# Mutating a minibinder against shikimate kinase

The target is shikimate kinase from Gammaproteobacteria.

Target sequence: MKRILIFGNSGSGKSTFAKYLSESENLAHLDLDTLAWKPITPPEREDINVSFEAIKHFTDNNEEWVIEGCYTDLLTLLETQATEIVFMNLSIEDCIKNAKARPWEPHKYESKQAQDDNLSMLIEWIAQYTERKDTFSYDAHQTFYDRFNGAKKMLTSNEVLK

Starting binder: MKRLTKKERKEMKRMAKKMLKMAIKVFEDTGDEKYADDLTELKSMLKEVDEIKDDEENDKELRKAYKKLTIYLAYALAH

Predicted structure:
């Protein structure tokens, strides 16, 4: 029985690794980004009970799965169901390298300047990972990892993907 | 909620201001009218952070402002 949670910083390769496991192990894939937010402006986190119902719908319809995201509050809802957790614990430097190497998305950005400015904002967000204390932070992820009693892996590079 | 140390308070305020100034610049440079509400909200957050005094009595207000900012940025950078 494979029920895998993948988490880590922006730029750590969570989605890539989740897609790899989904394809190689025949697991249904859920990205927590798809259910973490209310469809409003300015952005607000979705009610955790509403997010949980969406997660439950997914897990009720898929016996084996990989779920990935940076939201420790949502990951905690799955703690008792998960058979394995994977902490993509790359260095800040490597997360930044990954962010800089991301594929060009010409349909997402209207200009080179817009993409360049977005990248600088993303780099700073990545760099603050170890200093923040929120649900997205290293501290939150490490605490979740430490308390998990099932099978767990800490990956410090993307070498497994190649 | 734990009280912030003097160092933690200064770093939280500095990190918040750095991210806000960068985000404001990005949206100003884009110049797209669809981001006008976002730009107004970011400028309001920057003013709020600047006005919070660096002392222990204001730790709750600083944490609240920082949490609001991190929620906004987590969404903006995911989309």
């Amino acid at each position: 029985m494979k029920r895998i949670l993948i988490f880590g910083n922006s730029g750590s390769g969570k989605s890539t690794f989740a897609k790899y496991l989904s394809e190689s192990e025949n697991l249904a894939h859920l990205d927590l980004d798809t259910l973490a937010w209310k469809p409003i402006t300015p952005p607000e986190r979705e009610d955790i009970n509403v997010s949980f119902e969406a997660i439950k719908h997914f897990t009720d319809n898929n016996e084996e799965w990989v779920i990935e995201g940076c939201y420790t509050d949502l990951l905690t809802l799955l703690e008792t169901q998960a058979t394995e957790i994977v902490f993509m614990n790359l260095s800040i430097e490597d997360c930044i390298k990954n962010a800089k190497a991301r594929p060009w998305e010409p349909h997402k950005y209207e200009s080179k300047q817009a993409q360049d400015d977005n990248l600088s904002m993303l780099i700073e967000w990545i760099a603050q990972y170890t200093e923040r204390k929120d649900t997205f932070s290293y501290d939150a992820h490490q605490t979740f990892y430490d308390r998990f009693n099932g099978a767990k892996k800490m990956l410090t590079s993307n070498e497994v993907l190649k | 909620m734990k009280r912030l140390t003097k160092k933690e308070r200064k770093e939280m305020k500095r990190m918040a201001k750095k991210m806000l100034k960068m985000a404001i610049k990005v949206f100003e440079d884009t110049g797209d009218e669809k981001y006008a509400d976002d730009l107004t909200e970011l400028k309001s957050m920057l003013k709020e952070v600047d006005e919070i005094k660096d002392d222990e009595e204001n730790d709750k207000e600083l944490r609240k402002a920082y949490k609001k900012l991190t929620i906004y940025l987590a969404y903006a950078l995911a989309h």

All structures and binding effects described here are computed predictions, not measurements.

## Trial 1

Q: What is Asp38Leu, in the binder's second helix, likely to do to binding?

A: Likely enhance it greatly. The aspartate only grazes target Thr41, whereas leucine rests against Pro42 in the same target loop. A nonpolar side chain probably suits the proline ring better than a charge does. This variant becomes the template, the best design so far, on which further mutations are made.

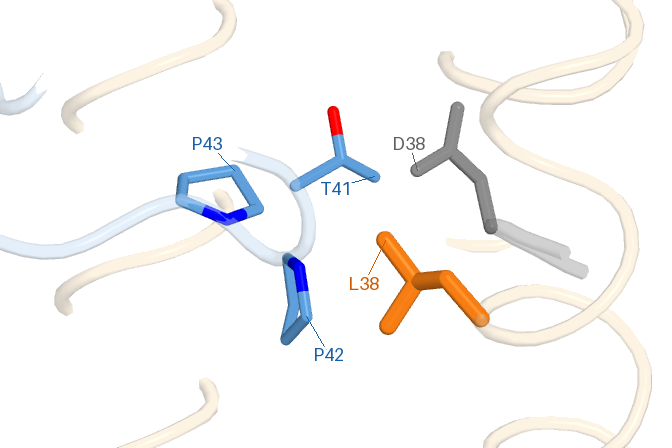
Asp38Leu, with the old side chain gray, the new one orange, and target Thr41, Pro42 and Pro43 blue. Here and below, any dashes link polar atoms that lie close in one sampled model; the text follows the consensus of the predictions, so the two can differ.

## Trial 2

Q: What impact do Tyr35Lys, in helix 2, and Tyr72Phe, in helix 3, have together on binding strength?

A: Predicted binding strength decreases. Lysine gives up Tyr35's contact with target Thr41, and phenylalanine keeps target Pro43 but loses Pro42. Both mutations reduce coverage of this loop, so either could be responsible.

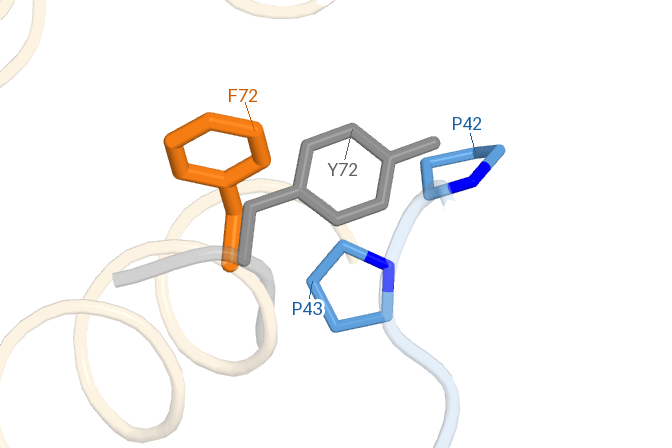
Tyr72Phe beside target Pro42 and Pro43.

## Trial 3

Q: After Asp29Pro, in helix 1, does the binder hold the target more or less avidly?

A: Far less avidly, the prediction suggests. Aspartate merely brushes target Asn118, and proline has no lasting partner. Proline lacks the backbone hydrogen that helices rely on, so local distortion is a likelier cause than that small loss.

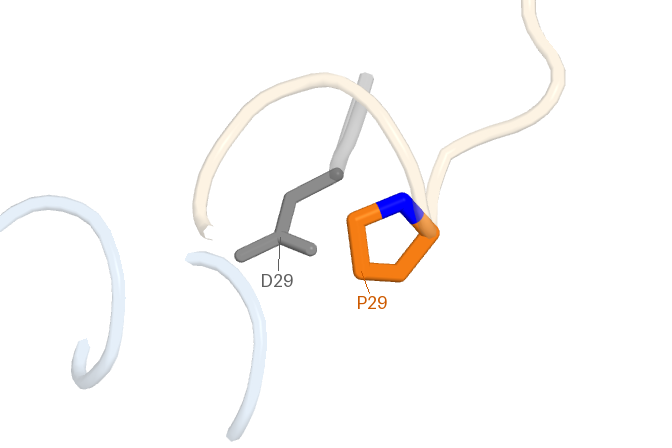
Asp29Pro, with the old binder overlaid on the new pose and no target residue near enough to draw.

## Trial 4

Q: Is a colleague right to think that Tyr75Glu, in helix 3, binds more poorly than the template?

A: Yes, it is predicted to bind far more poorly. Glutamate still reaches target Trp37 and Pro43, but it puts a charge where an aromatic ring lay against these largely nonpolar residues, probably a poor exchange. Binder His79 also parts from target Trp37.

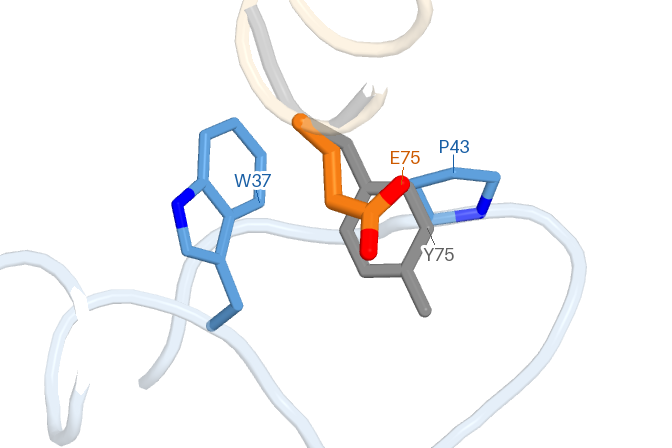
Tyr75Glu with target Trp37 and Pro43.

## Trial 5

Q: Is binding preserved, improved or reduced following Tyr72Met plus Ala78Met, in the loop after helix 3?

A: Sharply reduced, in the model. Met72 retains target Pro43 but not Pro42. Ala78 lies against target Asp33 and Trp37, while the longer Met78 meets Asp33, Cys70 and Phe136, and the binder shifts position. The lost ring, the added bulk or both may be to blame.

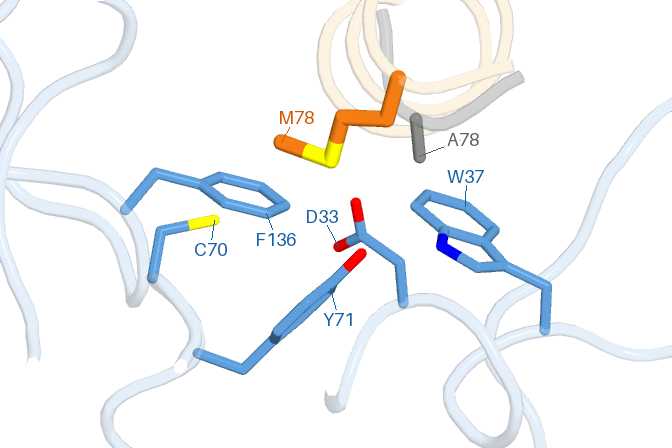
Ala78Met among target Asp33, Trp37, Cys70, Tyr71 and Phe136.

## Trial 6

Q: How does a binder with Tyr35Val and Leu38Phe compare with the template?

A: It probably underperforms the template. The short valine hardly reaches target Thr41, on which the tyrosine rests. Phe38 keeps leucine's contact with target Pro42 and adds Pro43, but its own effect cannot be separated from that of valine.

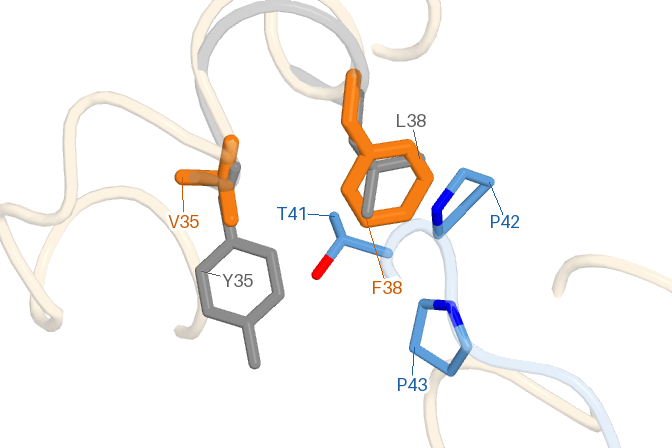
Leu38Phe and Tyr35Val along target Thr41, Pro42 and Pro43.

## Trial 7

Q: What is Met22Phe, in helix 1, likely to do to binding?

A: Likely little or nothing. Methionine touches target Met121 and Glu124, and phenylalanine touches Met121 and Asn118. Binder Met15 and Leu73 gain contact with target Met121 as binder Val26 and Leu77 lose it, so the changes may cancel. The template keeps Met22.

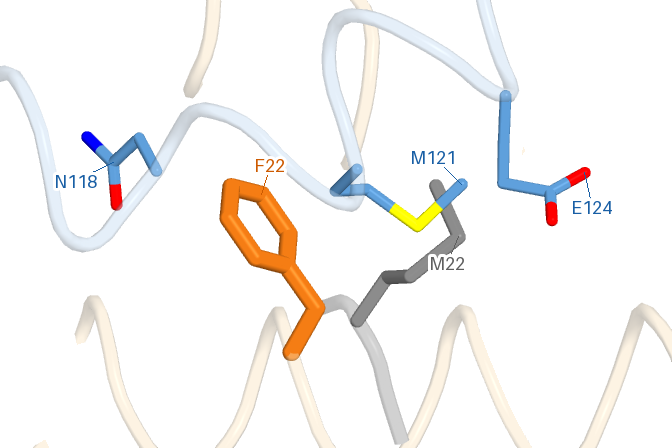
Met22Phe near target Asn118, Met121 and Glu124.

## Trial 8

Q: What is the impact of Tyr75Met on binding strength?

A: Computed binding strength falls steeply. Tyrosine lies against target Trp37 and Pro43, but the methionine variant cannot be placed reliably on the target, so its contacts offer no explanation.

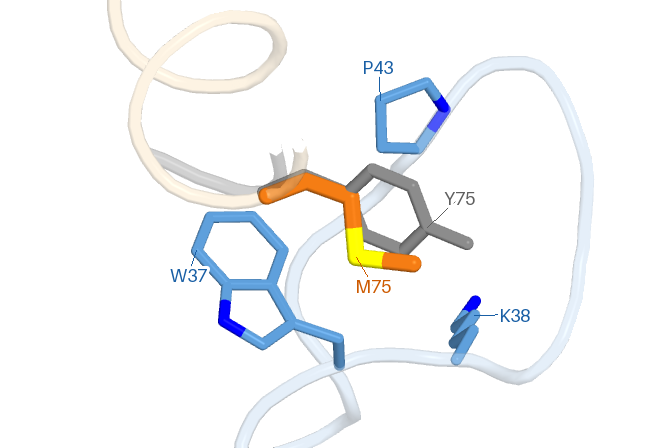
Tyr75Met with target Trp37, Lys38 and Pro43.

## Trial 9

Q: With Lys25Glu in helix 1, is the target bound more or less avidly?

A: Much less avidly, according to the model. Lysine lightly touches target Asp117, while glutamate finds no stable partner. The binder shifts, and its Val26, Tyr35 and Ala78 lose target Met121, Thr41 and Asp33, respectively. Repulsion from the acidic target helix is a plausible cause.

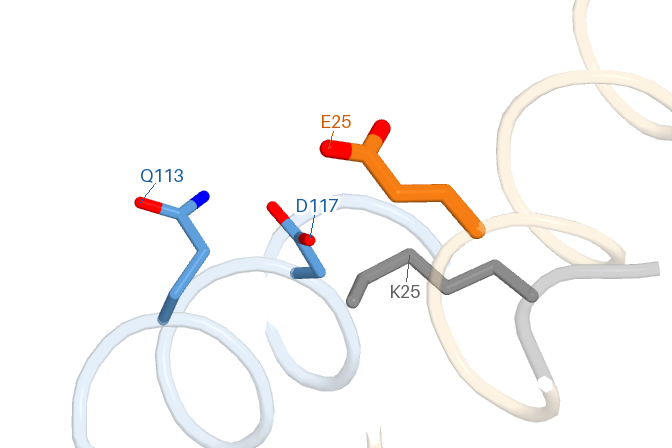
Lys25Glu near target Gln113 and Asp117.

## Trial 10

Q: A colleague expects Lys25Thr with Tyr75Ser to bind more poorly than the template. Does the prediction agree?

A: Yes, modelled binding is weaker. Threonine loses lysine's faint contact with target Asp117. Serine still meets target Trp37 and Pro43 but offers much less surface than tyrosine. Either mutation may contribute.

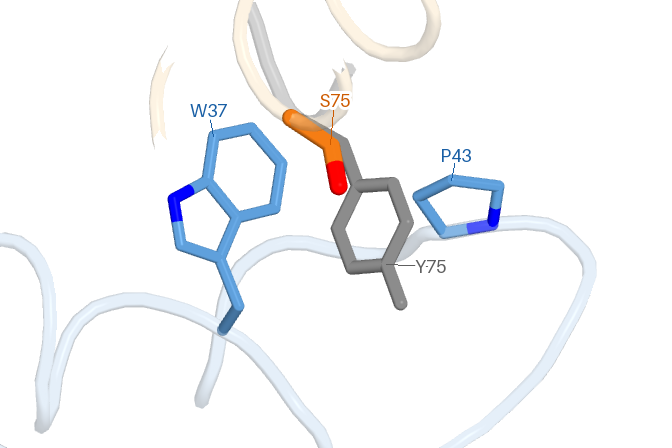
Tyr75Ser beside target Trp37 and Pro43.

## Trial 11

Q: Is binding preserved, improved or reduced following Tyr72Phe and His79Asn, at the binder's C-terminus?

A: Greatly reduced, by prediction. Without the hydroxyl, residue 72 again keeps target Pro43 and loses Pro42. Asparagine gives up histidine's contact with target Trp37. The Trp37 and proline patch appears less well covered, though neither mutation is tested alone.

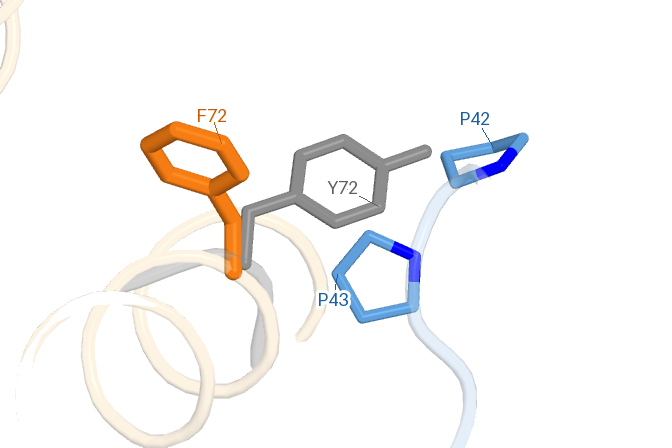
Tyr72Phe with target Pro42 and Pro43.

## Trial 12

Q: How does Met22Asn fare against the template?

A: It probably does worse. Asparagine touches target Ser120 and forms hydrogen bonds with it and with the backbone of target Met121. These apparently fail to make up for methionine's nonpolar contact with target Met121 and Glu124, perhaps because a polar group must shed water to enter the interface.

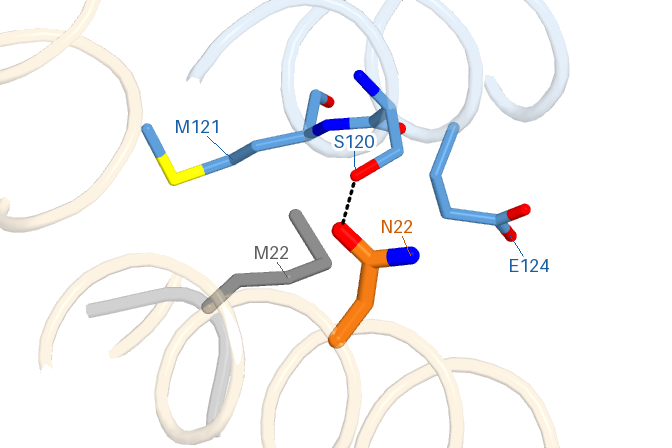
Met22Asn beside target Ser120, Met121 and Glu124.

## Trial 13

Q: What are Leu73Lys and Tyr75Trp, both in helix 3, likely to do to binding?

A: Likely diminish it. Lys73 keeps leucine's contact with target Trp125, reaches target Met121 and forms a salt bridge with target Glu124. However, binder Lys18 loses its own bridge to that glutamate, so there may be no net gain. Trp75 meets target Trp37 and Pro43 as tyrosine does, and its separate effect is unknown.

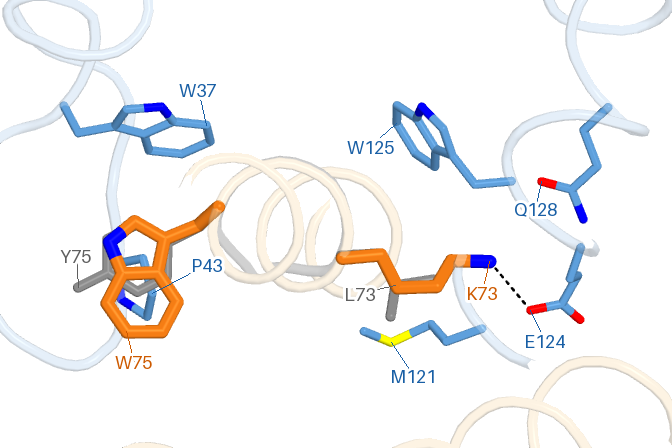
Leu73Lys and Tyr75Trp with target Trp37, Pro43, Met121, Glu124, Trp125 and Gln128.

## Trial 14

Q: What impact does Tyr75Lys have on binding strength?

A: Predicted strength decreases greatly. Lysine stays against target Trp37 and Pro43, but binder Ala78 loses target Asp33 and binder His79 loses target Trp37. Since acidic, basic and nonpolar replacements all fare badly here, tyrosine's broad ring probably matters more than charge alone.

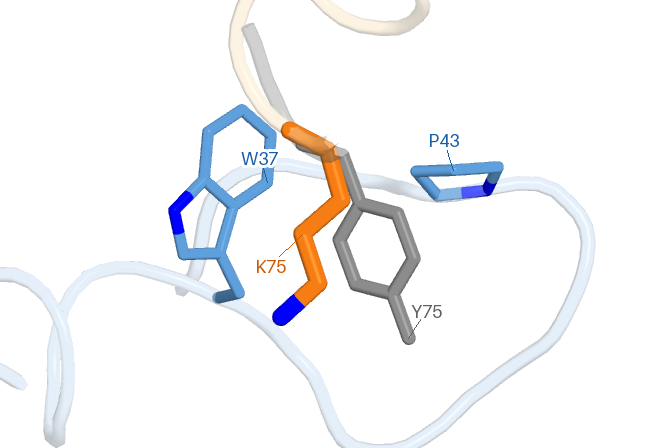
Tyr75Lys next to target Trp37 and Pro43.

## Trial 15

Q: After Met22Leu, does the binder engage the target more or less avidly?

A: More avidly, the model suggests. Leucine keeps methionine's contacts with target Met121 and Glu124 and adds Ser120. Binder Met19 gains target Trp125 and Gln128, and binder Val26 gains target Asp117. A compact, branched nonpolar side chain may seat helix 1 better than flexible methionine, bulky phenylalanine or polar asparagine. Met22Leu joins Asp38Leu in the template.

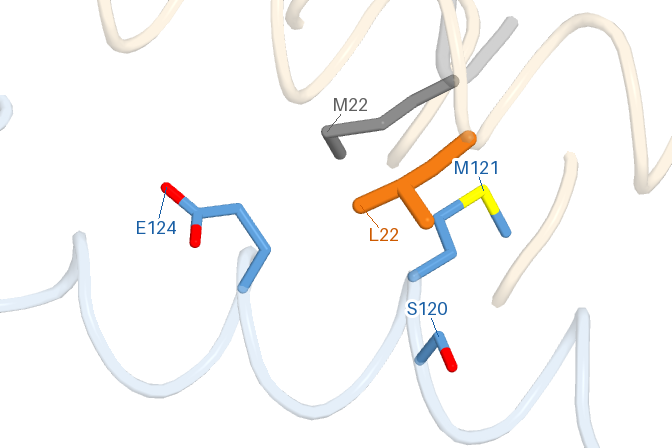
Met22Leu beside target Ser120, Met121 and Glu124.

## Trial 16

Q: Is it true, as a colleague thinks, that Lys34Glu, in helix 2, combined with Ala78Arg binds more poorly than the template?

A: No, it is predicted to bind more strongly. Lys34 only skims target Thr41, whereas glutamate settles against it and forms a hydrogen bond. Arg78 trades alanine's contact with target Asp33 for glancing ones with Asp33 and Trp37. Binder Arg14 and Lys18 now form salt bridges with target Glu131, the lysine leaving target Glu124. The hydrogen bond may help, but neither mutation is isolated, and both enter the template.

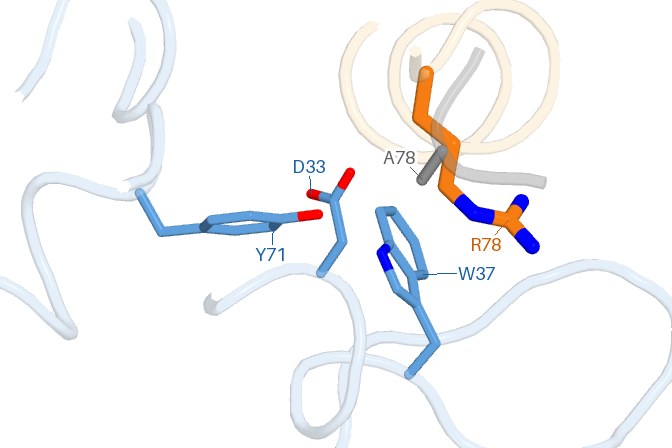
Ala78Arg near target Asp33, Trp37 and Tyr71.

## Trial 17

Q: Is binding preserved, improved or reduced following Leu73Lys alone?

A: It is expected to be severely reduced. Leucine leans on target Trp125. Lysine still touches that ring, but also meets target Trp37 and hydrogen-bonds to target Ser10 as the binder moves. Binder Met15 and Met19 lose target Arg132. As may also be true in trial 13, a charge seems costly beside this aromatic surface even when it finds a polar partner.

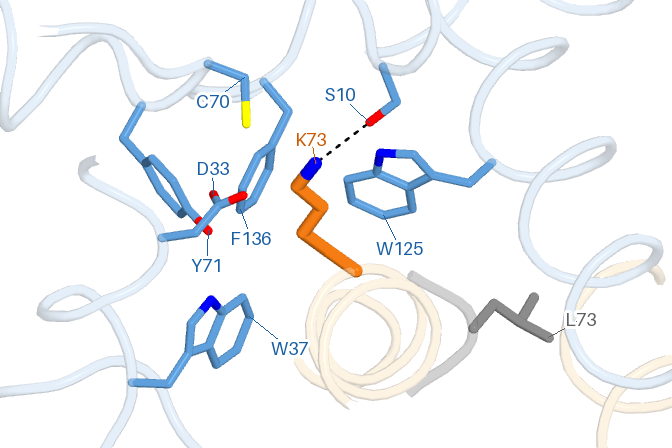
Leu73Lys, with the old binder overlaid on the new pose, among target residues including Ser10, Trp37 and Trp125.

## Trial 18

Q: How does Ile71Arg, in helix 3, compare with the template?

A: It probably falls far short. Isoleucine nestles against target Trp37, Arg45 and Phe136. Arginine keeps only Trp37 of these, turning to target Glu44 and a hydrogen bond with the backbone of target Pro43. Lost nonpolar contact, and perhaps repulsion from target Arg45, could outweigh that bond.

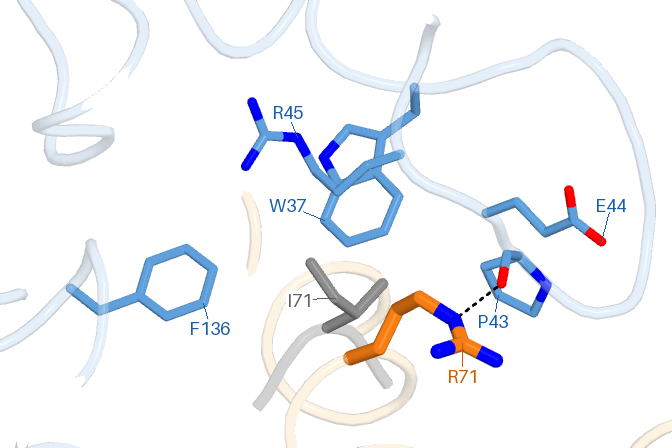
Ile71Arg among target Trp37, Pro43, Glu44, Arg45 and Phe136.

## What the target wants from a binder

The best design carries Met22Leu, Lys34Glu, Asp38Leu and Ala78Arg. It is predicted to bind far better than the starting binder, and its interface is modelled with confidence.

Final binder: MKRLTKKERKEMKRMAKKMLKLAIKVFEDTGDEEYADLLTELKSMLKEVDEIKDDEENDKELRKAYKKLTIYLAYALRH

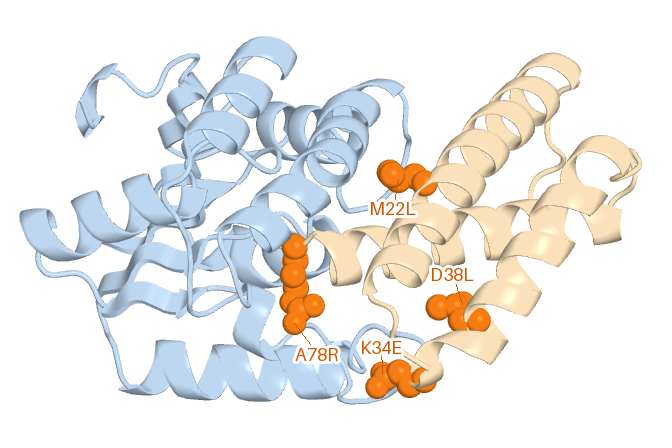
The final complex, with the target pale blue, the binder pale orange and side chains that differ from the start as orange spheres.

The predictions favor a nonpolar and aromatic face on binder helix 3: Ile71 against target Trp37 and Phe136, Leu73 against target Trp125, and Tyr75 against target Trp37 and Pro43. Binder Ala74 and Leu77 extend this face but are never varied. On the other helices, leucine is the preferred residue among those tried at position 38, facing target Pro42, and at position 22, facing target Met121.

Support for other binder positions comes only from paired mutations. It favors keeping Tyr35 and Tyr72 along the target's Thr41 to Pro43 loop, retaining His79, and combining Glu34, which hydrogen-bonds to target Thr41, with Arg78.

The predictions disfavor charged replacements at binder positions 71, 73 and 75, loss of the ring at 75, asparagine at 22, glutamate at 25 near the target's acidic helix, and proline at 29. Where a nonpolar side chain already fits this target, they favor keeping it over trading it for a hydrogen bond or salt bridge.